# Side-chain replacements in a minibinder against PhoP

The target is the alkaline phosphatase synthesis transcriptional regulatory protein PhoP from Planctomycetia.

Target sequence: MEATIVLAEDEPQLRGLYVEWLRRSGFRVHEAADGGEALAQVRAVRPDLLILDLWMPVLNGLEVVEHLARSSEAVGLRIVILSHQDDAETRLEGFSLGIADYWTKDLSLAELLARIAMVLGSPPSGPGASEAEAEVDG

Starting binder sequence: GFVEEVMRIVETYGDEEAYRRAVEYLQRYAEERAGPSERAKEAAERFARLIVRARRVINERMAGESAEARRRALRAQVEKAEEAVEERIERIRQ

Computed backbone of the complex, before any changes:
Amino acid sequence: MEATIVLAEDEPQLRGLYVEWLRRSGFRVHEAADGGEALAQVRAVRPDLLILDLWMPVLNGLEVVEHLARSSEAVGLRIVILSHQDDAETRLEGFSLGIADYWTKDLSLAELLARIAMVLGSPPSGPGASEAEAEVDG
Amino acid sequence: GFVEEVMRIVETYGDEEAYRRAVEYLQRYAEERAGPSERAKEAAERFARLIVRARRVINERMAGESAEARRRALRAQVEKAEEAVEERIERIRQ
Repeated sequence: MEATIVLAEDEPQLRGLYVEWLRRSGFRVHEAADGGEALAQVRAVRPDLLILDLWMPVLNGLEVVEHLARSSEAVGLRIVILSHQDDAETRLEGFSLGIADYWTKDLSLAELLARIAMVLGSPPSGPGASEAEAEVDG
Repeated sequence: GFVEEVMRIVETYGDEEAYRRAVEYLQRYAEERAGPSERAKEAAERFARLIVRARRVINERMAGESAEARRRALRAQVEKAEEAVEERIERIRQ
């Protein structure tokens, strides 16, 4: 399966590492160096997954998520925040805007791939919708 | 408890009233545990805003789902809010 990913990360060496590794793993990858580019890429590419650094120039990651949460063009888009920070407040804010998950940058590349596969294997719906239906049926 | 009370507030009231009542509850909750402070008030306002926003997002994105599914999703977010409030209380006490 060839999923399309937009990777938004402002640090060029880290962005290049992630992009190259994801492409070698079989994904079609488009990159963005800031929040404005991330929005433009989502509109142009209509990806299956947006992986989004929290701290970026122009628009930070949460501002990007907030913008997309109000856009019909982002319906079905899975959004993941990838950040050095891991605090409950920042996680709550992301989930309140409808992100699929929140990951820290201390993950190995293999761990990152496993999590991407899990997110892509899940239905692209609002928070809890598919989980709630599956769990209620059990 | 925290989750039950916040859920009652957000299920009973519209956005403006839910926000106001959530601020009142969260401020009391934080001040009872960390003492009165501007930081406790600011935290209460922030988390109330996040919780009401989560309800709006869930209602919009899950409009085609059952009311029970939306309620379950909202409860998950209120549980996240409890964790966030506890972390903020700990920082205020330091």

All structures and effects on binding described here are computed, and none has been tested by experiment.

Trial 1. The replacement p.Ala81Phe changes a binder helix 4 residue that rests against target Leu92. As a result, predicted affinity decreases relative to the starting design. No reliable bound arrangement emerges, so contacts cannot explain the loss, though a phenyl ring may not fit where a methyl group sat.

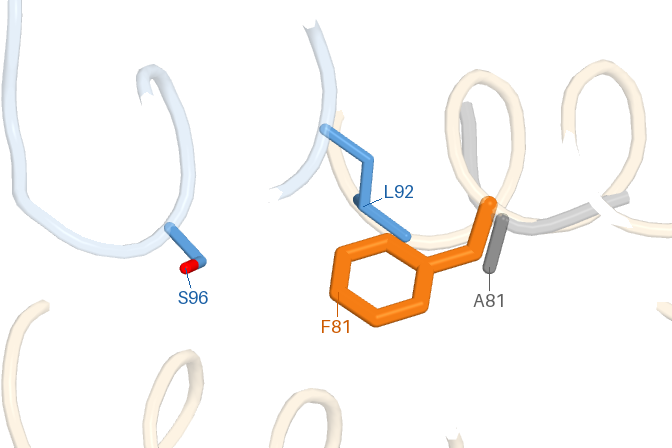
The p.Ala81Phe variant laid onto the earlier pose, with the old side chain gray, the new one orange, and target Leu92 and Ser96 blue. Each close-up shows one of several predicted models, with close polar atoms joined by dashes; a bond that most other predictions lack is treated as absent in the text.

Trial 2. Binder Arg61, in helix 3, hydrogen-bonds to the backbone of target Gly98. If the binder undergoes p.Arg61Trp, the complex is expected to form less readily. The variant's placement is uncertain, but a rigid indole may suit this target loop less well than a flexible polar chain.

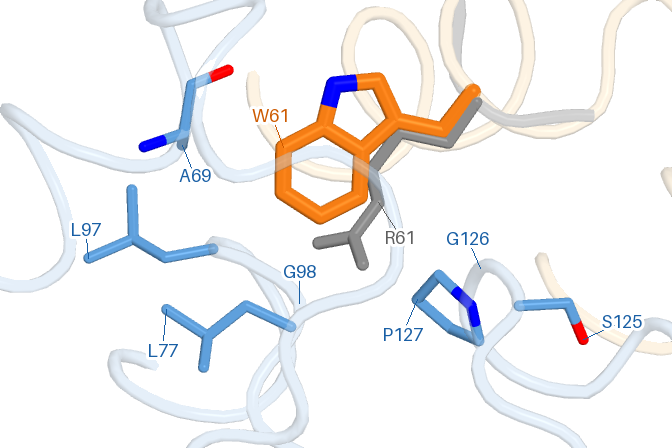
The p.Arg61Trp variant laid onto the earlier pose, with target Leu97, Gly98 and Ser125 to Pro127.

Trial 3. Binder Ala54, in helix 3, touches target Ser96. Given p.Ala54Thr, the model expects improved binding, and this becomes the best design so far. Threonine still touches Ser96, but the binder shifts: its Glu83 takes over from its Glu87 in packing against target Ala88, and its Val57 leaves target Leu97. The benefit may come from this resettling.

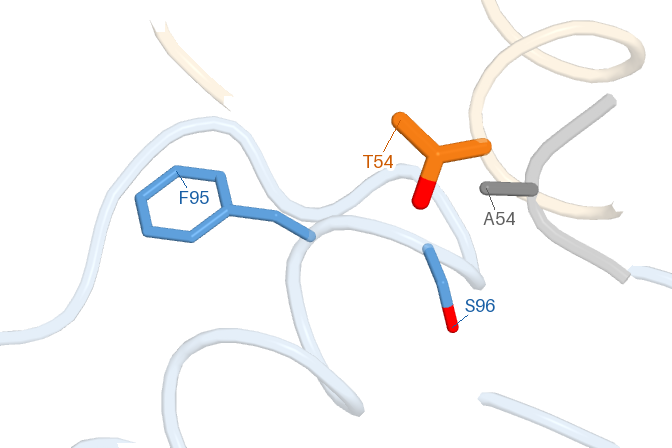
The p.Ala54Thr replacement with target Phe95 and Ser96.

Trial 4. Binder Arg53, in helix 3, now hydrogen-bonds to target Ser96 and lies against Ser96 and Leu97. The replacement p.Arg53Asn leaves the predicted hold about as it was and is not kept. Asparagine only grazes Ser96, and binder Lys80 comes near the similarly charged target Arg91. The contacts of Arg53 appear dispensable in this pose.

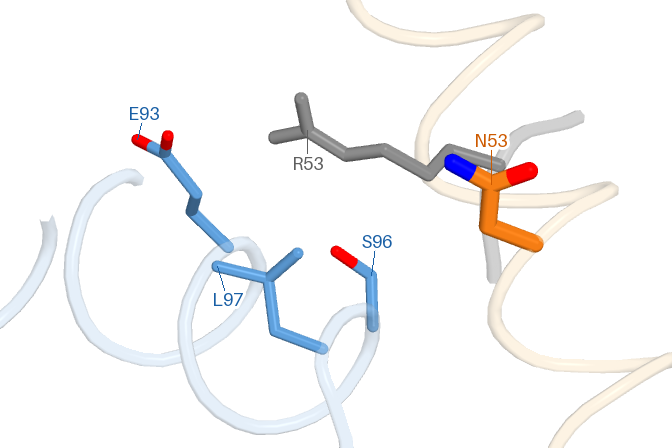
The p.Arg53Asn replacement with target Glu93, Ser96 and Leu97.

Trial 5. Binder Leu50, in helix 3, nestles against target Leu92 and Glu93. The p.Leu50Glu variant's modeled grip is far looser than before, so leucine stays. No dependable pose is found. Glutamate would put a negative charge against a nonpolar leucine and beside another acid, probably a poor match for both.

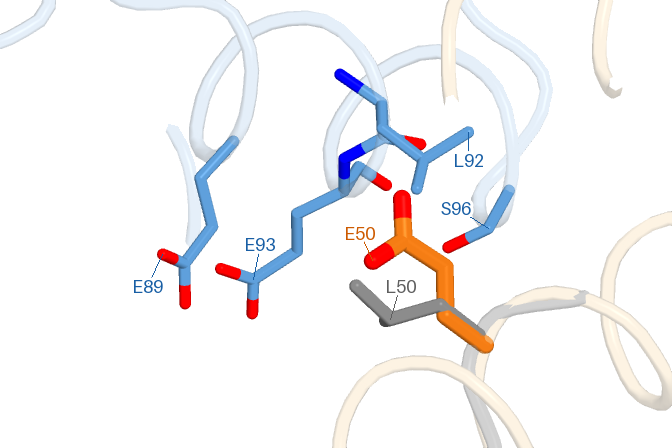
The p.Leu50Glu variant laid onto the earlier pose, with target Glu89, Leu92, Glu93 and Ser96.

Trial 6. Binder Lys80, in helix 4, leans on target Phe95. For p.Lys80Leu, the predicted binding verdict is strongly favorable, and the replacement is carried forward. Leucine contacts target Ala88, Arg91, Leu92 and Phe95, the pose shifts, and binder Glu87 regains its packing against Ala88. A nonpolar side chain probably fills this largely hydrophobic patch better, while removing a positive charge near the target arginine.

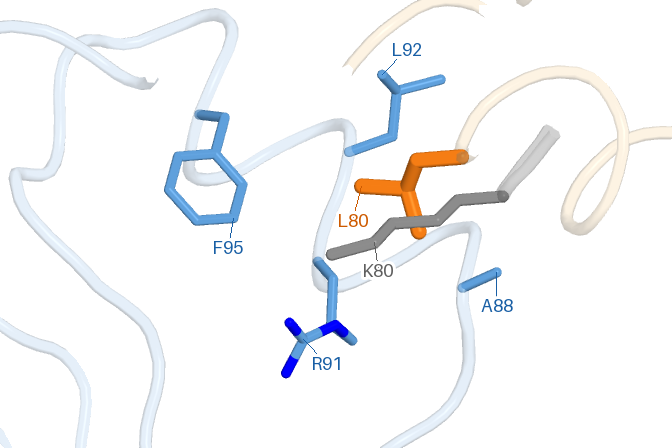
The p.Lys80Leu replacement with target Ala88, Arg91, Leu92 and Phe95.

Trial 7. Binder Phe47, in helix 3, covers target Glu89 and Leu92. As a result of p.Phe47Asn, computed affinity decreases, and the variant is set aside. Asparagine scarcely reaches either residue. A small polar amide is probably a poorer neighbor for Leu92 than a hydrophobic group.

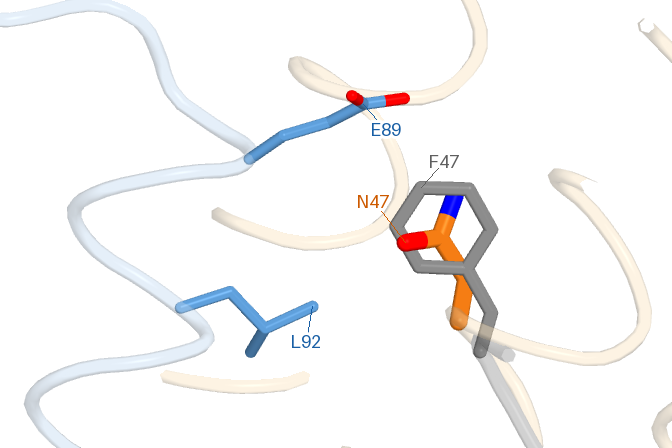
The p.Phe47Asn replacement with target Glu89 and Leu92.

Trial 8. The combination p.Phe47Lys + p.Arg53Phe + p.Gln77Val alters three binder residues: Phe47 on target Glu89 and Leu92, Arg53 on target Ser96 and Leu97, and helix 4's Gln77 on target Phe95 and Pro127. With these replacements, the complex is predicted to form far less readily, and none is kept. The binder cannot be placed reliably. A charge beside Leu92 may contribute, but no single replacement can be blamed.

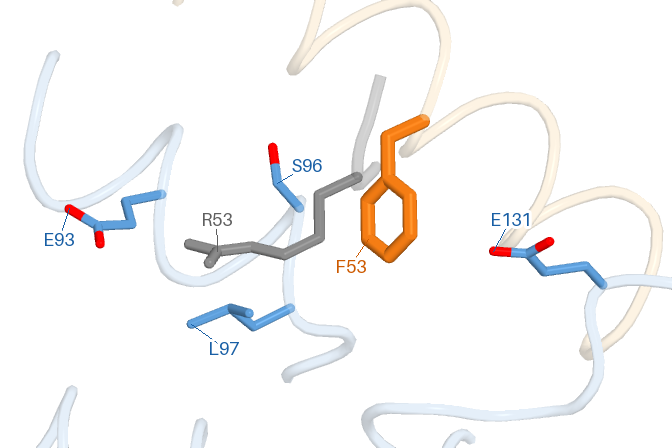
The p.Arg53Phe replacement with target Glu93, Ser96, Leu97 and Glu131.

Trial 9. The combination p.Phe47Ile + p.Thr54Ala + p.Val57Thr lies along binder helix 3, where Phe47 meets target Glu89 and Leu92, Thr54 meets target Ser96, and Val57 meets target Pro127. Given these replacements, the model expects improved binding, making this the best design so far. In a shifted pose, Ile47 only brushes Leu92, Ala54 stays against Ser96, and Thr57 hydrogen-bonds to the Ser96 backbone. Binder Arg61 gains contact with Pro127 and binder Glu60 nears the like-charged target Glu131, while binder Arg46 and Glu83 lose packing against target Glu89 and Ala88, respectively. The new hydrogen bond may help, but its share cannot be separated from the rest.

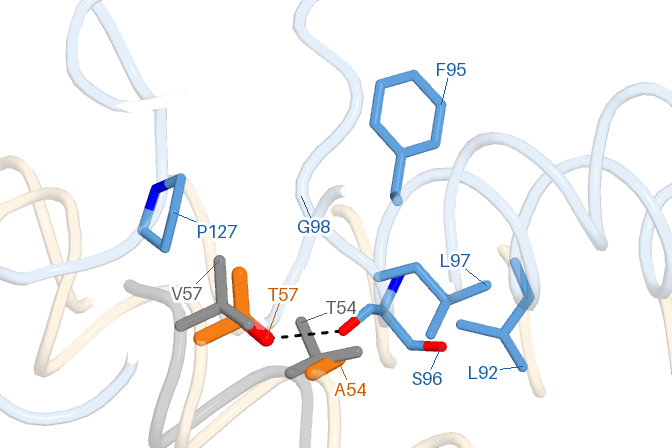
The p.Val57Thr and p.Thr54Ala replacements with target Leu92, Phe95 to Gly98, and Pro127.

Trial 10. Binder Leu80 sits among target Ala88, Arg91, Leu92 and Phe95. The replacement p.Leu80Ile leaves the modeled hold essentially unchanged, so leucine remains. Isoleucine meets the same residues, suggesting that either shape serves this patch. As the pose shifts, binder Glu83 forms a salt bridge with target Arg91, while binder Glu60 and Arg61 part from target Glu131 and Pro127, respectively.

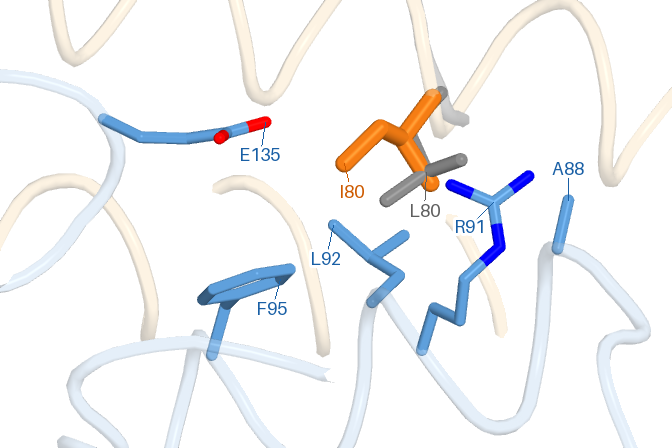
The p.Leu80Ile replacement with target Ala88, Arg91, Leu92 and Phe95.

Trial 11. The binder's restored Ala54 touches target Ser96. The p.Ala54Asn variant's predicted grip is about as tight as before, and alanine stays. Asparagine hydrogen-bonds to the backbone of target Leu92 and Ser96 and rests against Phe95 and Ser96, while binder Ala81 gains contact with Leu92. The cost of stripping water from the amide may cancel these gains.

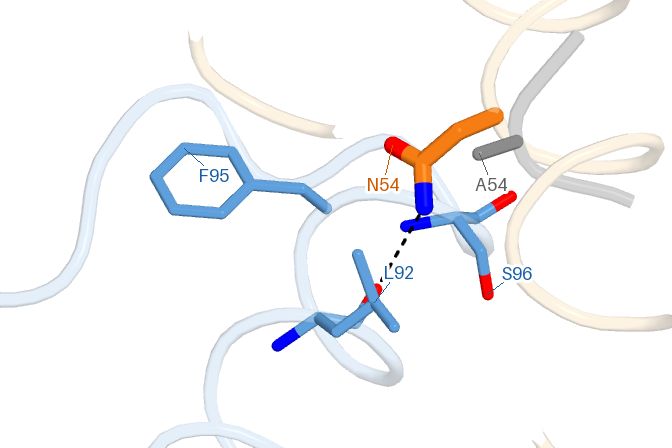
The p.Ala54Asn replacement with target Leu92, Phe95 and Ser96.

Trial 12. The replacement p.Leu80Met changes the binder leucine that contacts target Ala88, Arg91, Leu92 and Phe95. The computed binding verdict is neutral, and it is not adopted. Methionine keeps those partners, which suggests that nonpolar bulk matters more than exact shape. Elsewhere, binder Arg61 loses its packing against target Gly126 and Pro127, and binder Glu60 separates from target Glu131.

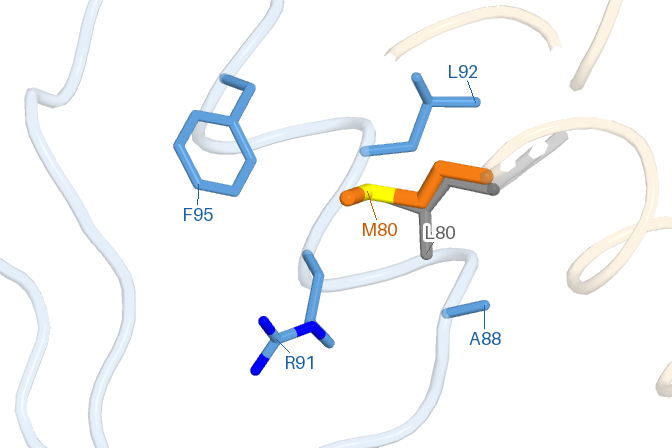
The p.Leu80Met replacement with target Ala88, Arg91, Leu92 and Phe95.

Trial 13. The combination p.Arg53Thr + p.Thr57Met + p.Arg61Tyr changes three hydrogen-bonding residues of binder helix 3. Arg53 bonds to target Ser96, Thr57 to its backbone, and Arg61 to the backbone of target Ser125 while lying along Gly126 and Pro127. As a result of these replacements, predicted affinity drops sharply, and all are discarded. There is no trustworthy pose to inspect. Lost hydrogen bonds or crowding could be responsible, but the individual effects are unresolved.

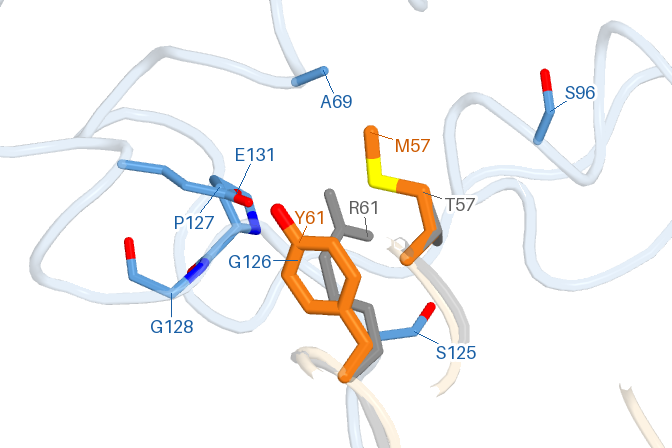
The p.Arg61Tyr and p.Thr57Met replacements laid onto the earlier pose, with target Ser96 and Ser125 to Gly128.

Trial 14. Binder Ala84, in helix 4, fits against target Ala88 and Glu89. If the binder undergoes p.Ala84Phe, the complex is expected to form less readily, so alanine is retained. Phenylalanine keeps only the Glu89 contact. Binder Glu87 loses its packing against target Asp87 and Ala88, and binder Arg91 loses its salt bridge to target Glu89. The ring probably wedges the helices apart.

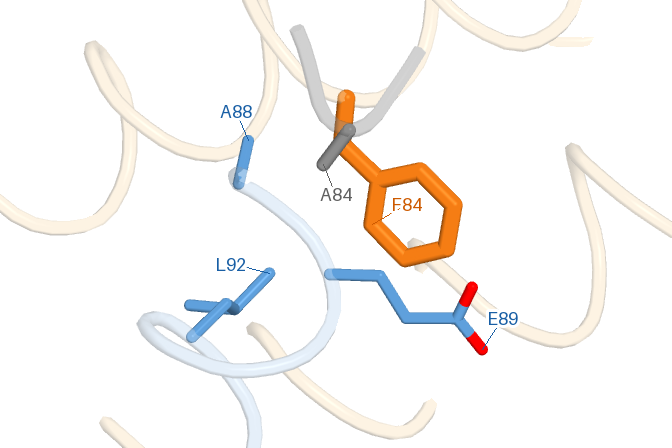
The p.Ala84Phe replacement with target Ala88, Glu89 and Leu92.

Trial 15. Binder Glu60, in helix 3, touches target Glu131 despite their shared negative charge. Given p.Glu60Leu, the model expects roughly unaltered binding, and glutamate stays. Leucine skims target Ala129 and Glu133, and binder Arg61 loses its hydrogen bond to target Ser125. Either the repulsion is minor or the lost bond offsets its removal.

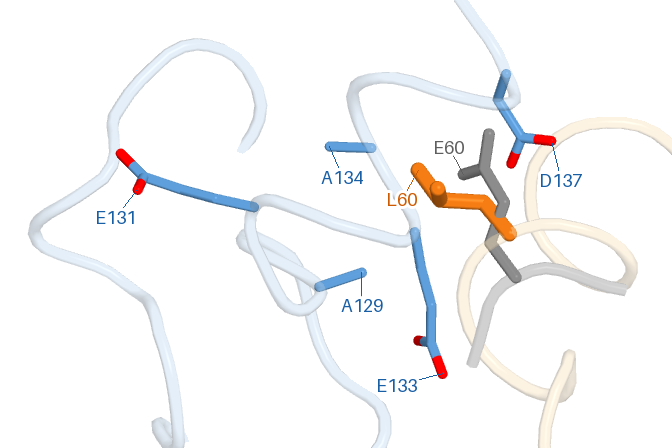
The p.Glu60Leu replacement with target Ala129, Glu131 and Glu133.

Trial 16. The combination p.Glu60Ser + p.Leu80Ala + p.Glu83Asp shortens three binder side chains: Glu60 beside target Glu131, Leu80 on the patch around target Leu92, and Glu83, which just reaches target Ala88. It leaves the predicted hold looser than in the best design so far and is dropped. Ser60 has no consistent partner, and Ala80 and Asp83 only graze Ala88. Binder Arg61 trades the target's Ser125 to Pro127 stretch for Gly98. Lost packing at position 80 is the likeliest cause, although it is not isolated here.

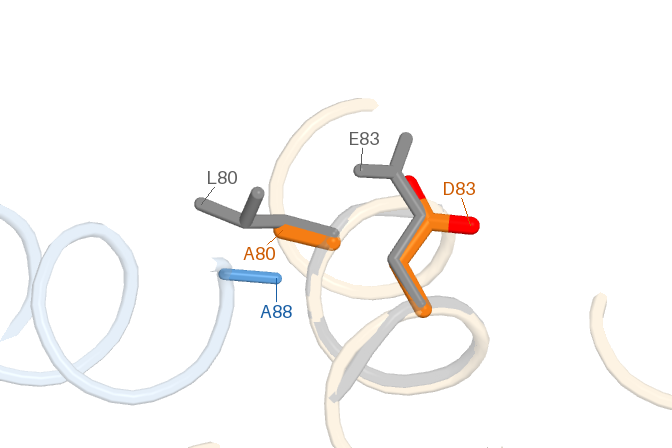
The p.Leu80Ala and p.Glu83Asp replacements with target Ala88, the old binder laid onto the new pose.

Trial 17. Binder Arg61 hydrogen-bonds to the backbone of target Ser125 and runs along Gly126 and Pro127. The p.Arg61Gln variant's modeled grip is much the same as before, so arginine stays. Glutamine rests against Ser125, binder Ala76 reaches target Glu135, and binder Glu60 no longer sits close to the charge of target Glu131. A flexible polar side chain seems sufficient at position 61.

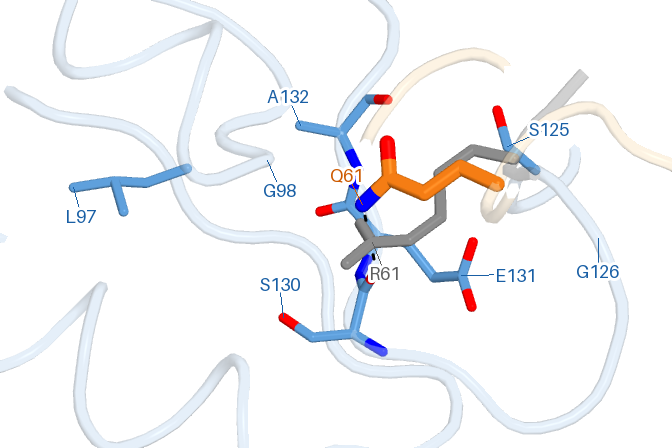
The p.Arg61Gln replacement with target Gly98, Ser125, Gly126 and Glu131.

The best design overall comes from trial 9 and is predicted to bind far better than the start, with a confidently modeled interface. It carries p.Phe47Ile + p.Val57Thr + p.Lys80Leu, position 54 having returned to alanine.

Final binder sequence: GFVEEVMRIVETYGDEEAYRRAVEYLQRYAEERAGPSERAKEAAERIARLIVRARRTINERMAGESAEARRRALRAQVELAEEAVEERIERIRQ

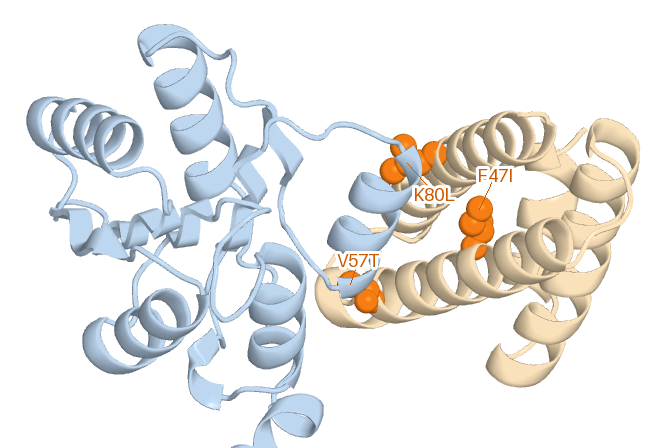
The whole final complex, with the target pale blue, the binder pale orange, and side chains that differ from the start as orange spheres.

The predictions favor a binder whose helices 3 and 4 cover the target helix from Ala88 to Leu97. At the center, they favor leucine at binder position 50 and a sizable nonpolar residue at 80, where leucine, isoleucine and methionine perform alike. Alanine suits the close approaches at 81 and 84, and position 47 appears to prefer a hydrophobic residue.

Around this center, the modeled binder sets Arg46, Arg88 and Arg91 against target Glu89, with Arg46 also reaching target Glu93, although none of these arginines is varied. Binder Thr57 offers a hydroxyl to the target backbone, and single replacements show some latitude at binder positions 53, 54, 60 and 61. The predictions disfavor an acid at 50, asparagine at 47, lysine and probably alanine at 80, bulky rings at 61, 81 or 84, and the combined change to threonine, methionine and tyrosine at 53, 57 and 61.